Designing a nanobody against a Brochothrix DUF779 protein

Our target is a DUF779 domain-containing protein from Brochothrix, or possibly one domain of it: MKVTDEAQAFLAPILAAYEALDTICVFDSSCDCGSEHGDATHHHLSLSLEAPLPDDIVMPINGHLNVAWNKELNEKVANIIIDYNDAGLFVRQ

Here is the starting nanobody, numbered sequentially rather than by an antibody scheme: DVQLQASGGGSVQAGGSLRLSCVASQNIPDYFNLGWYRQVPGSQRERVALIEMGFPLYAGSVEGRFTISRDNAKNSIYLQMNNLKPEDSAVYYCRASDSDDYWGQGTQVTVSS

A model of the two together, with the target as the first chain:
């Protein structure tokens, strides 16, 4: 997992304004939309700025930012990139 | 120190509606993140609906059916739950997160088919 310099730069003033907010949470917003082949799943990872949920894995990124996620997502989050562009903060491969 | 009091749960048939309320002991506009979460016994607590920097975010499973709102004068947040399904049955918790992390005590929602 990586957080780009662009994402860190976007987050820095927000975290400074809200003194104790230091974590971006990654969570699964997928739906099981009734697969045509019985195994297709529509997976989405979403981001929220909030304190970690109980039992979340917490990974420090720098002295001001952590990333947190449910341990069930360990494989899904292993190689993601948290990035920032004109559309805002997003998750990519 | 913030205290949150959740209420409005109950039993309802599928297709019904409930409105959850959460009253905070301090001014709500000071919180970065306000929201509702739910938990079924034996599972991890999951996000339902959040207000983050004034913007609502919804879990995909509730989008279009649930609406989060707040009333700053009453230090309250609400969750309007419409077209309820049996899979919405859970304990619902409100949360306020900024400098610290505060949870309400939970309110049970039970939806029968």
């Amino acid at each position: 997992m990586k957080v780009t310099d662009e994402a860190q730069a976007f987050l820095a003033p927000i975290l400074a304004a809200y003194e104790a907010l230091d974590t971006i949470c990654v969570f699964d917003s997928s739906c099981d939309c009734g697969s045509e082949h019985g195994d297709a799943t529509h997976h989405h990872l979403s981001l929220s700025l909030e304190a970690p949920l109980p039992d979340d894995i917490v990974m420090p990124i720098n002295g001001h930012l952590n990333v947190a996620w449910n341990k069930e997502l360990n494989e899904k989050v292993a190689n993601i990139i948290i990035d920032y562009n004109d559309a805002g903060l997003f998750v990519r491969q | 120190d913030v205290q949150l009091q959740a209420s409005g749960g109950g039993s309802v048939q599928a297709g019904g509606s409930l409105r959850l309320s959460c009253v905070a002991s301090q001014n709500i506009p000071d919180y970065f993140n306000l929201g509702w979460y739910r938990q079924v016994p034996g599972s991890q607590r999951e996000r339902v609906a959040l207000i983050e920097m004034g913007f609502p975010l919804y879990a995909g499973s509730v989008e279009g059916r649930f609406t989060i709102s707040r009333d700053n004068a009453k230090n309250s947040i609400y969750l309007q739950m419409n077209n309820l399904k049996p899979e919405d049955s859970a304990v619902y918790y409100c949360r306020a997160s900024d400098s610290d992390d505060y949870w309400g005590q939970g309110t049970q929602v039970t939806v029968s088919s």

Every structure and effect I describe is a computed prediction, with no experimental confirmation.

We begin with leucine in place of the binder's Asn33, in CDR1, and methionine in place of Leu57, in CDR2. Asn33 hydrogen-bonds to the backbone of target Leu49, while Leu57 has no lasting contact. Predicted binding holds steady, so the start remains the running best. Leu33 rests against target Glu50 and Met57 against target Phe27, but the binder's Phe32 loses its packing. The gains and losses may cancel.

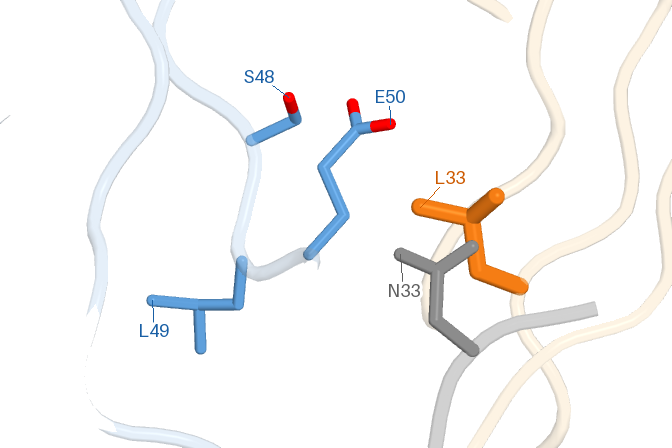
Leucine (orange) in place of Asn33 (gray), with target Ser48, Leu49 and Glu50 (blue). Throughout, dashed lines are the polar contacts of just the one model drawn; the description keeps to bonds found in a majority of the models.

The next step pairs leucine in place of Asn33 with glutamine in place of Glu52, in CDR2. Both old residues hydrogen-bond to the backbone of target Leu49, and Glu52 also lies against target Ser48 and Leu49. Built from the running best, this variant is predicted to be the weaker binder. It finds no reliable pose, perhaps because this design cannot afford to have both bonds disturbed together.

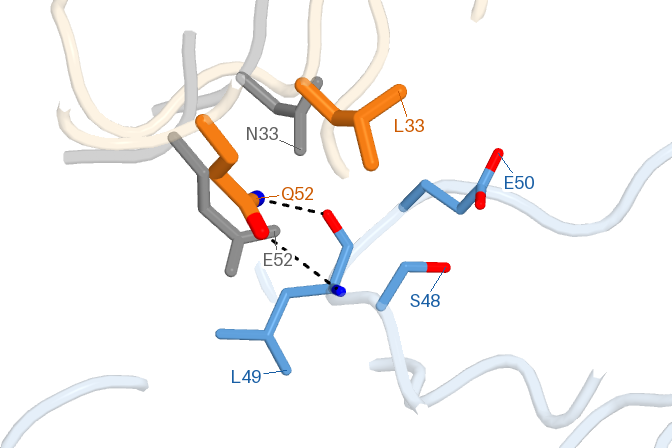
Glutamine in place of Glu52 and leucine in place of Asn33, with target Ser48, Leu49 and Glu50.

Now take lysine in place of Phe55, in CDR2, and asparagine in place of Ser99, in CDR3. Phe55 has no consistent partner, and Ser99 only grazes target Ala20. The way I read the prediction, this is a gain for binding, and both swaps carry forward. Asn99 packs against target Tyr18 and hydrogen-bonds to the backbone of Glu19 and Ala20, while Lys55 just brushes target Ala87. An amide suits an exposed loop backbone, though neither swap is tested alone.

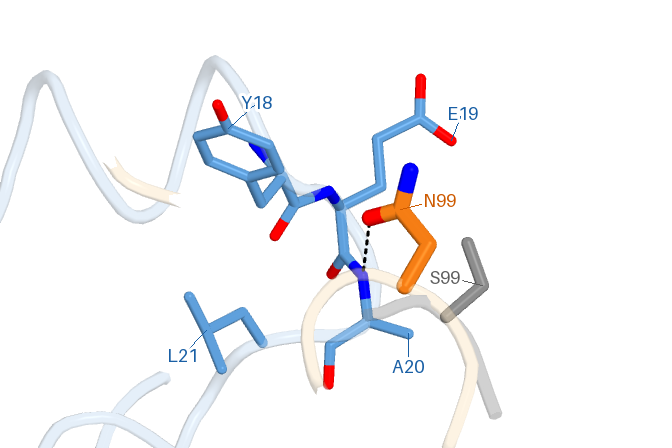
Asparagine in place of Ser99, with target Tyr18, Glu19 and Ala20.

Next come threonine in place of Tyr31, a CDR1 residue leaning on target Tyr18, and methionine in place of Glu52, beside target Leu49. Introduce these and you get a large decline in predicted binding, with no dependable pose. Threonine has little reach and methionine is a poor hydrogen-bond partner, so either could contribute.

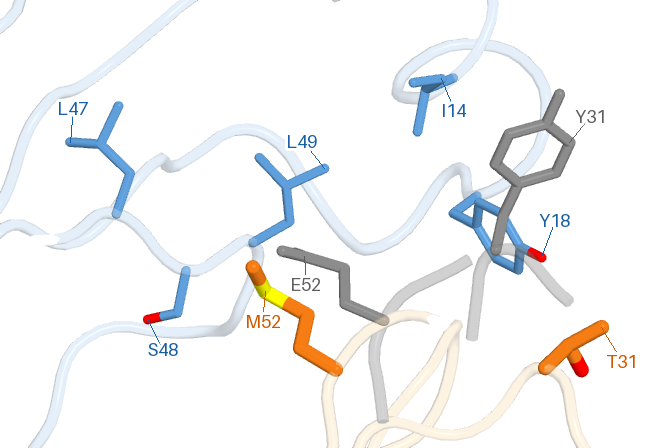
Methionine in place of Glu52 and threonine in place of Tyr31, with target Tyr18, Ser48 and Leu49.

Consider lysine in place of Ala59, a CDR2 residue in faint contact with target Asp28. The computed consequence for complex formation is a loss. Lysine only skims the target strand from Phe27 to Ser30. Elsewhere, binder Met53 reaches target Ile14, but Asn99 loses its bond to target Ala20. The longer side chain may shift the binder without gripping anything itself.

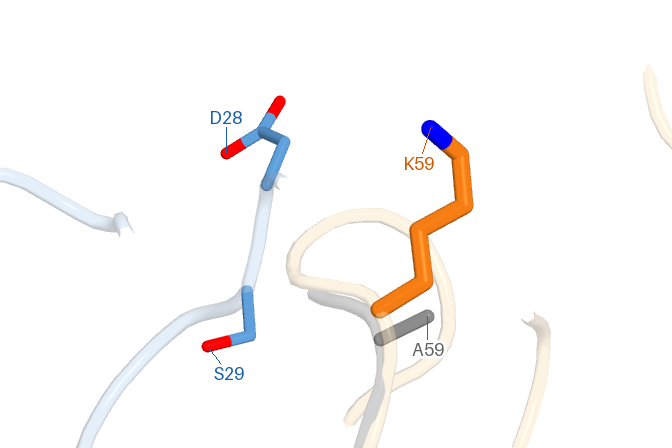
Lysine in place of Ala59, with target Asp28 and Ser29.

This step puts phenylalanine in place of Leu50, in CDR2, with asparagine in place of Ser97 and serine in place of Asp98, in CDR3. Leu50 sits on target Phe27, Ser97 meets target Glu50 and bonds to the Ala51 backbone, and Asp98 grazes target Tyr18, Ala20 and Leu21. These swaps may render the binder less potent, according to the prediction. Phe50 adds contact with target Ser48 and Asn97 keeps the backbone bond, but binder Asn33 comes off target Glu50. Crowding is one possible explanation.

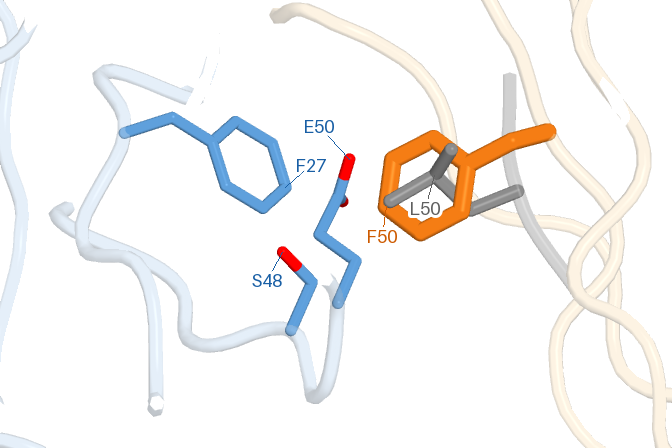
Phenylalanine in place of Leu50, with target Phe27, Ser48 and Glu50.

Now we try glycine in place of Asp98 alone, at that lightly held spot near target Tyr18 and Leu21. Predicted binding deteriorates sharply versus the running best, and no trustworthy pose emerges. The aspartate's faint contacts don't explain so large an effect.

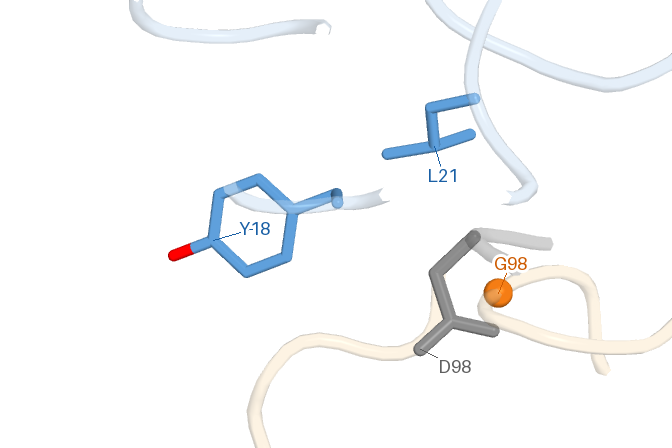
Glycine in place of Asp98, with target Tyr18 and Leu21.

Next we have isoleucine in place of both Leu50 and Leu57, which now share target Phe27, and tyrosine in place of Asn99, which holds the target loop from Tyr18 to Ala20. Beside the running best, this is the weaker binder in the prediction. Both isoleucines still reach Phe27. Tyr99 keeps the Tyr18 packing and bonds to Ala20 through its own backbone, but the bond to target Glu19 is gone. That loss, or the fit of the isoleucines, could be responsible.

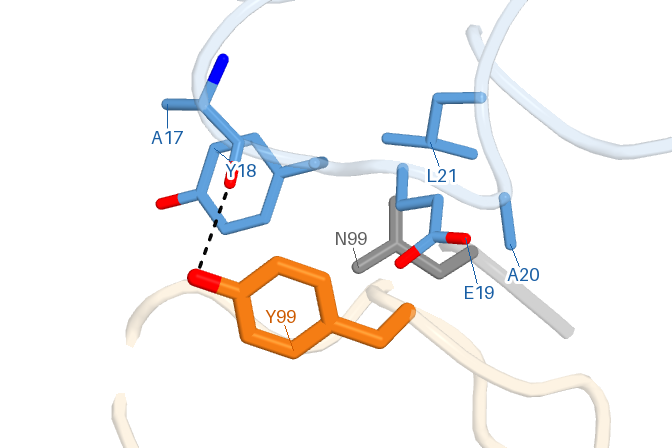
Tyrosine in place of Asn99, with target Tyr18, Glu19 and Ala20.

Take aspartate in place of Asn33, tyrosine in place of Leu57 and isoleucine in place of Arg95. Asn33 currently lies against target Leu49 and Glu50, and Leu57 against target Phe27. Arg95, in CDR3, forms a salt bridge with Glu50 and bonds to the target backbone at Ala51 and Pro52. As I see it, this is a large loss for predicted binding. No pose is reliable, but removing a positive charge and adding a negative one beside a glutamate is plausibly costly.

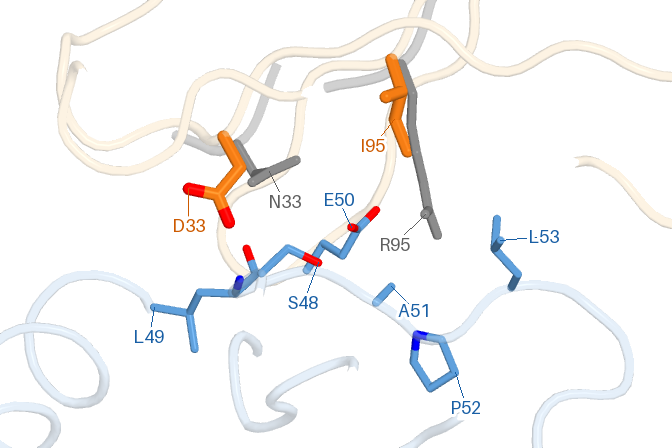
Isoleucine in place of Arg95 and aspartate in place of Asn33, laid onto the earlier pose, with target Glu50, Ala51 and Pro52.

The following step has phenylalanine in place of Leu50, on target Phe27, and glutamine in place of Arg95, the partner of target Glu50. Make these swaps and you get a steep decline in modelled binding, without a settled pose. Glutamine can hydrogen-bond but cannot form a salt bridge, which may matter, as may the bulkier ring.

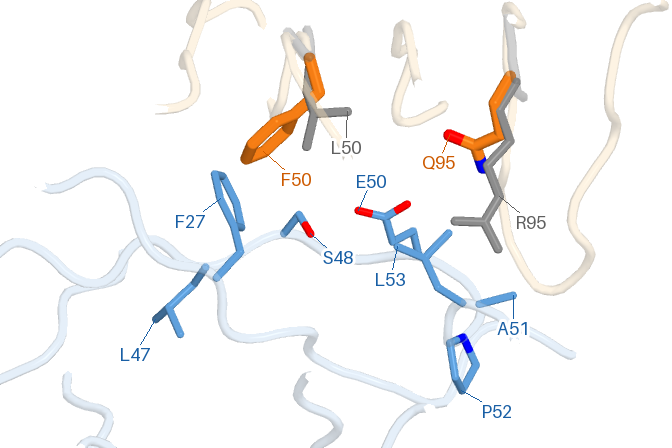
Phenylalanine in place of Leu50 and glutamine in place of Arg95, laid onto the earlier pose, with target Phe27 and Glu50.

Now come leucine in place of Tyr31, methionine in place of Leu57 and glycine in place of Asp98. The old residues respectively lean on target Tyr18, lean on Phe27 and graze the Tyr18 loop. The predicted consequence for the complex is a gain, and all three carry forward. Leu31 has no stable contact, Met57 keeps Phe27, and Gly98 skims the loop. Elsewhere, binder Phe32 reaches target Ile14 and binder Gly60 pairs backbones with target Asp28, although binder Asn33, Arg95 and Asn99 each give up some contact. The binder seems to reseat itself, which may be why a glycine that fares so badly alone is acceptable here.

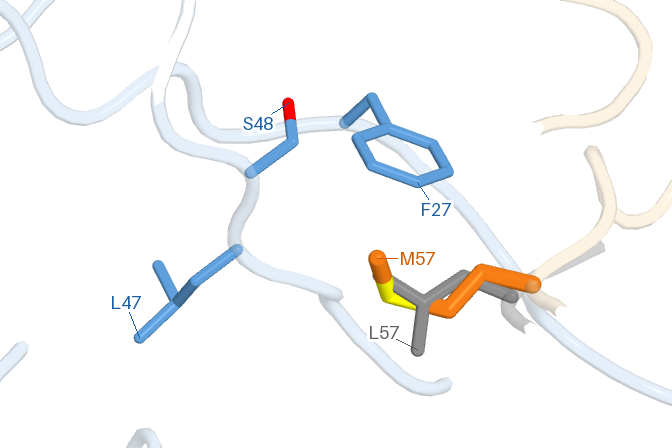
Methionine in place of Leu57, with target Phe27, Leu47 and Ser48.

Next is tryptophan in place of Phe32, in CDR1, with threonine in place of Asp100, in CDR3. Phe32 nestles among target Ile14, Tyr18, Leu21 and Leu49, while Asp100 brushes target Ala20. The pair is expected to render the binder far less potent. Neither new residue holds the target, and binder Gly60 loses its bond, though Leu31 finds target Tyr18. Tryptophan may be too large for that hydrophobic niche.

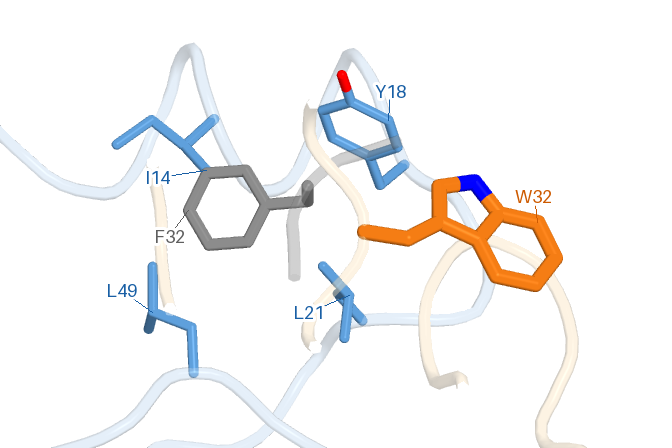
Tryptophan in place of Phe32, with target Ile14, Tyr18, Leu21 and Leu49.

We move to isoleucine in place of Leu50, alanine in place of Glu52 and histidine in place of Arg95. The old residues engage target Phe27, the Leu49 strand and Glu50, respectively. Computed binding deteriorates greatly, and the pose is uncertain. Alanine's side chain cannot hydrogen-bond, and histidine is shorter than arginine and mostly neutral, so polar anchoring probably suffers.

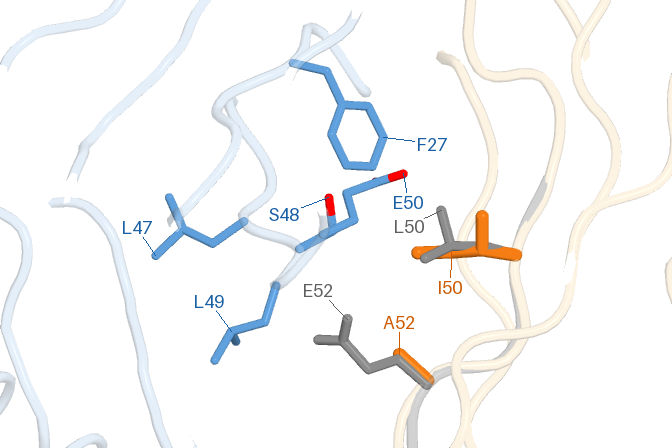
Alanine in place of Glu52 and isoleucine in place of Leu50, laid onto the earlier pose, with target Phe27, Ser48 and Leu49.

Then we try tyrosine in place of both Ala59 and Ser97, and phenylalanine in place of Asn99. At this point they make only glancing contact, around target Asp28, Leu21 and Tyr18 respectively. This variant is modelled as much the weaker binder, with no convincing pose. Light contact may not mean there is room for aromatic rings.

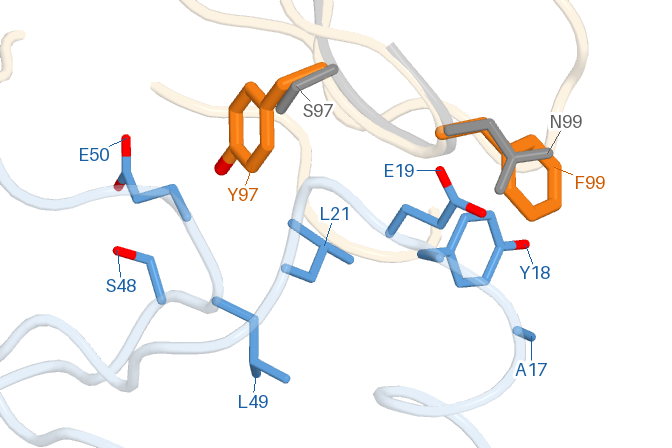
Phenylalanine in place of Asn99 and tyrosine in place of Ser97, laid onto the earlier pose, with target Tyr18, Leu21 and Glu50.

Here is arginine in place of Tyr58, a CDR2 residue that grazes target Phe27 and Ser29. To my eye, the prediction is a gain for binding, and the swap stays. Arg58 and binder Ala59 both hydrogen-bond through their backbones to target Ser30, while binder Glu63 meets target Thr41 and bonds to His43. A positive side chain may help CDR2 settle along this acidic stretch, between target Asp28 and Asp32.

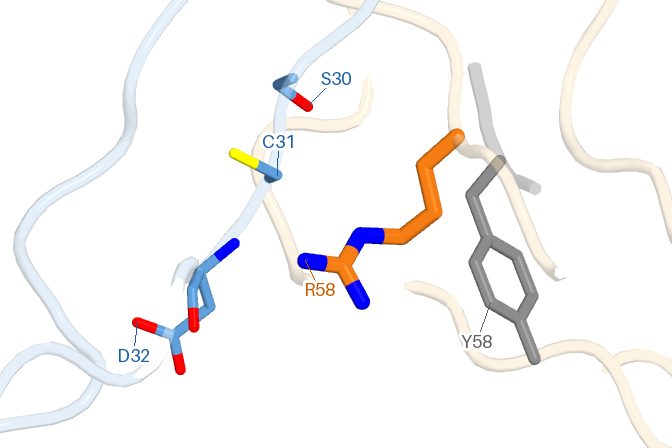
Arginine in place of Tyr58, with target Ser30, Cys31 and Asp32.

An earlier pair now returns: leucine in place of Asn33 and glutamine in place of Glu52, both old residues again bonded to the backbone of target Leu49. Introduce them and you get an improvement in predicted binding, so both carry forward. Gln52 keeps the backbone bond and Leu33 rests on target Glu50. Binder Leu31 settles onto target Ile14, Tyr18 and Leu21, as Phe32 releases Ile14 and Leu49. The same pair loses on the starting design, so the intervening swaps presumably provide the support it needs.

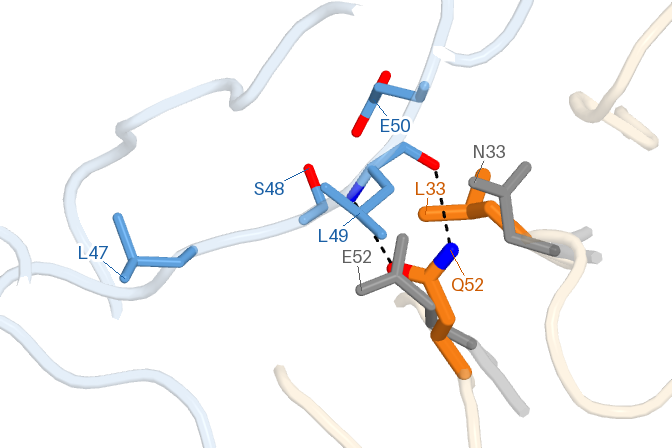
Glutamine in place of Glu52 and leucine in place of Asn33, with target Leu47 through Glu50.

Next we put threonine in place of Leu33 and glutamine in place of Arg95, whose side chains hold target Glu50 by packing and by salt bridge. The prediction is that this may leave the binder far less potent. Thr33 hydrogen-bonds to target Ser48 and the Leu49 backbone, but Gln95 hardly reaches Glu50, and binder Arg58 and Asn99 lose bonds too. The new hydrogen bonds apparently cannot make up for the missing charge pair.

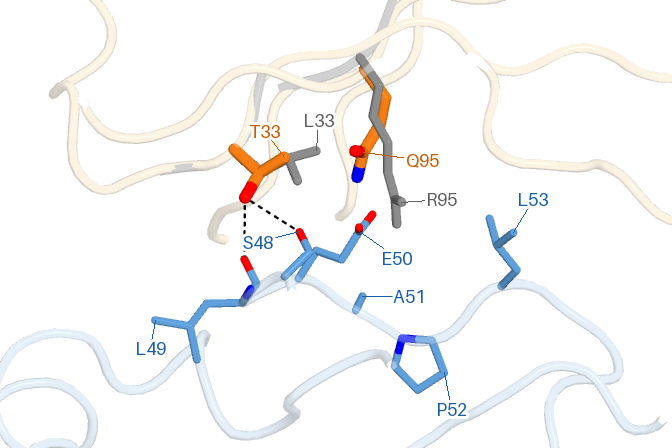
Threonine in place of Leu33 and glutamine in place of Arg95, with target Ser48, Leu49 and Glu50.

Now consider asparagine in place of Leu50, which lies on target Phe27. For computed complex formation it makes no real difference, and the running best stands. Asn50 only brushes target Phe27 and Glu50. Perhaps the binder's Arg47 and Met57 cover that ring well enough.

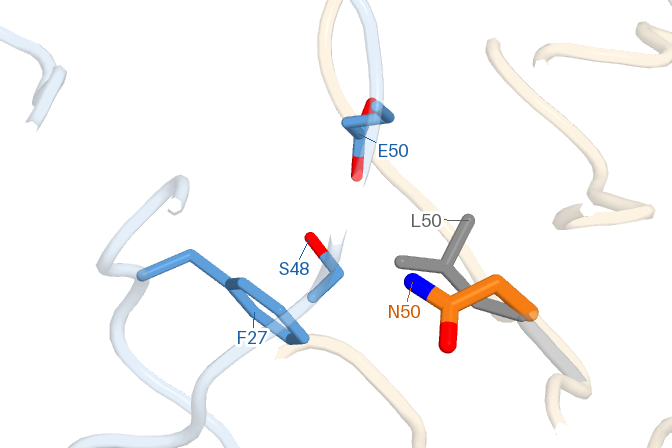
Asparagine in place of Leu50, with target Phe27, Ser48 and Glu50.

We turn to proline in place of Leu33, which rests on target Glu50, and phenylalanine in place of Gly98, which grazes target Leu21. These swaps are predicted to make the binder less potent. Pro33 packs against target Leu49 and Glu50, but Phe98 finds no partner. Binder Asn99 lets go of target Tyr18 and Ala20, and binder Arg47 loses its salt bridge to target Asp56. Both swaps restrict the backbone, which may displace the loops.

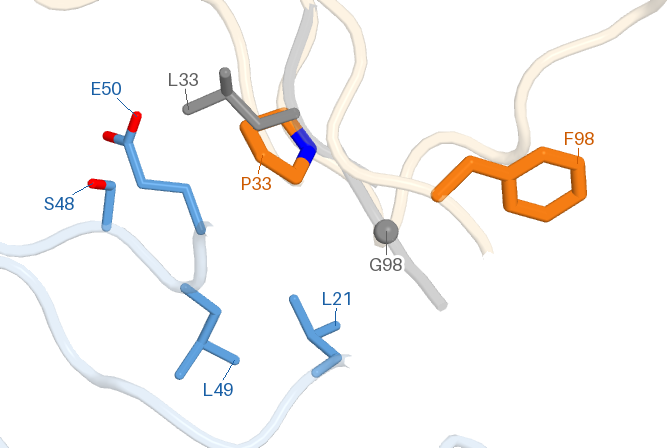
Proline in place of Leu33 and phenylalanine in place of Gly98, with target Leu21, Leu49 and Glu50.

The best design overall carries Leu31, Leu33, Gln52, Lys55, Met57, Arg58, Gly98 and Asn99. It is predicted to bind far better than the start, with a confidently modelled interface: DVQLQASGGGSVQAGGSLRLSCVASQNIPDLFLLGWYRQVPGSQRERVALIQMGKPMRAGSVEGRFTISRDNAKNSIYLQMNNLKPEDSAVYYCRASGNDDYWGQGTQVTVSS

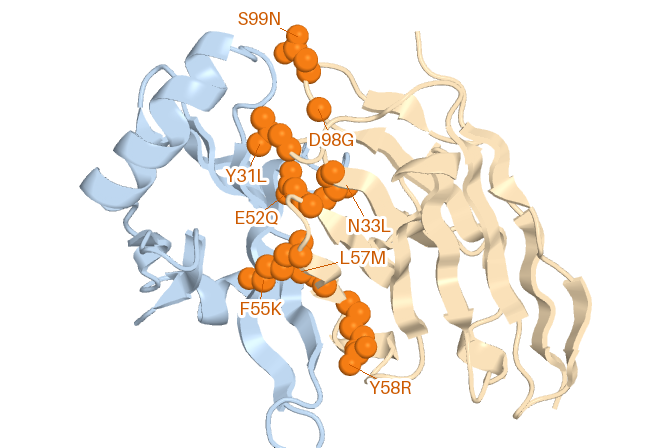
The final complex, with the target pale blue, the binder pale orange and the changed side chains as orange spheres.

So what does this target want? The predictions favor a positive charge at target Glu50, supplied by binder Arg95 and framework Arg47, with a hydrogen bond from binder Tyr37. Every variant lacking Arg95 falls steeply, although each carries other swaps too. They also favor moderately sized hydrophobic side chains, Leu31 and Phe32, on the target patch of Ile14, Tyr18 and Leu21. Binder Met57 covers target Phe27, while framework Tyr37 and Trp103, never varied, cover target Leu53.

Along the target's exposed backbone, the predictions favor hydrogen-bonding side chains: binder Gln52 at target Leu49, Ser97 at Ala51, and Asn99 at Ala20. They favor arginine at binder position 58, which in the final design forms a salt bridge with target Asp32 while the adjoining backbone bonds along target Asp28 to Ser30.

Binder position 50 tolerates asparagine, but variants with larger side chains at 32, 59 and 97, or aromatic rings at 98 and 99, are disfavored, with only lysine at 59 tested alone. And context matters: glycine at 98 and the pair at 33 and 52 each appear in both a predicted loss and a predicted gain, so a swap deserves another look once its surroundings change.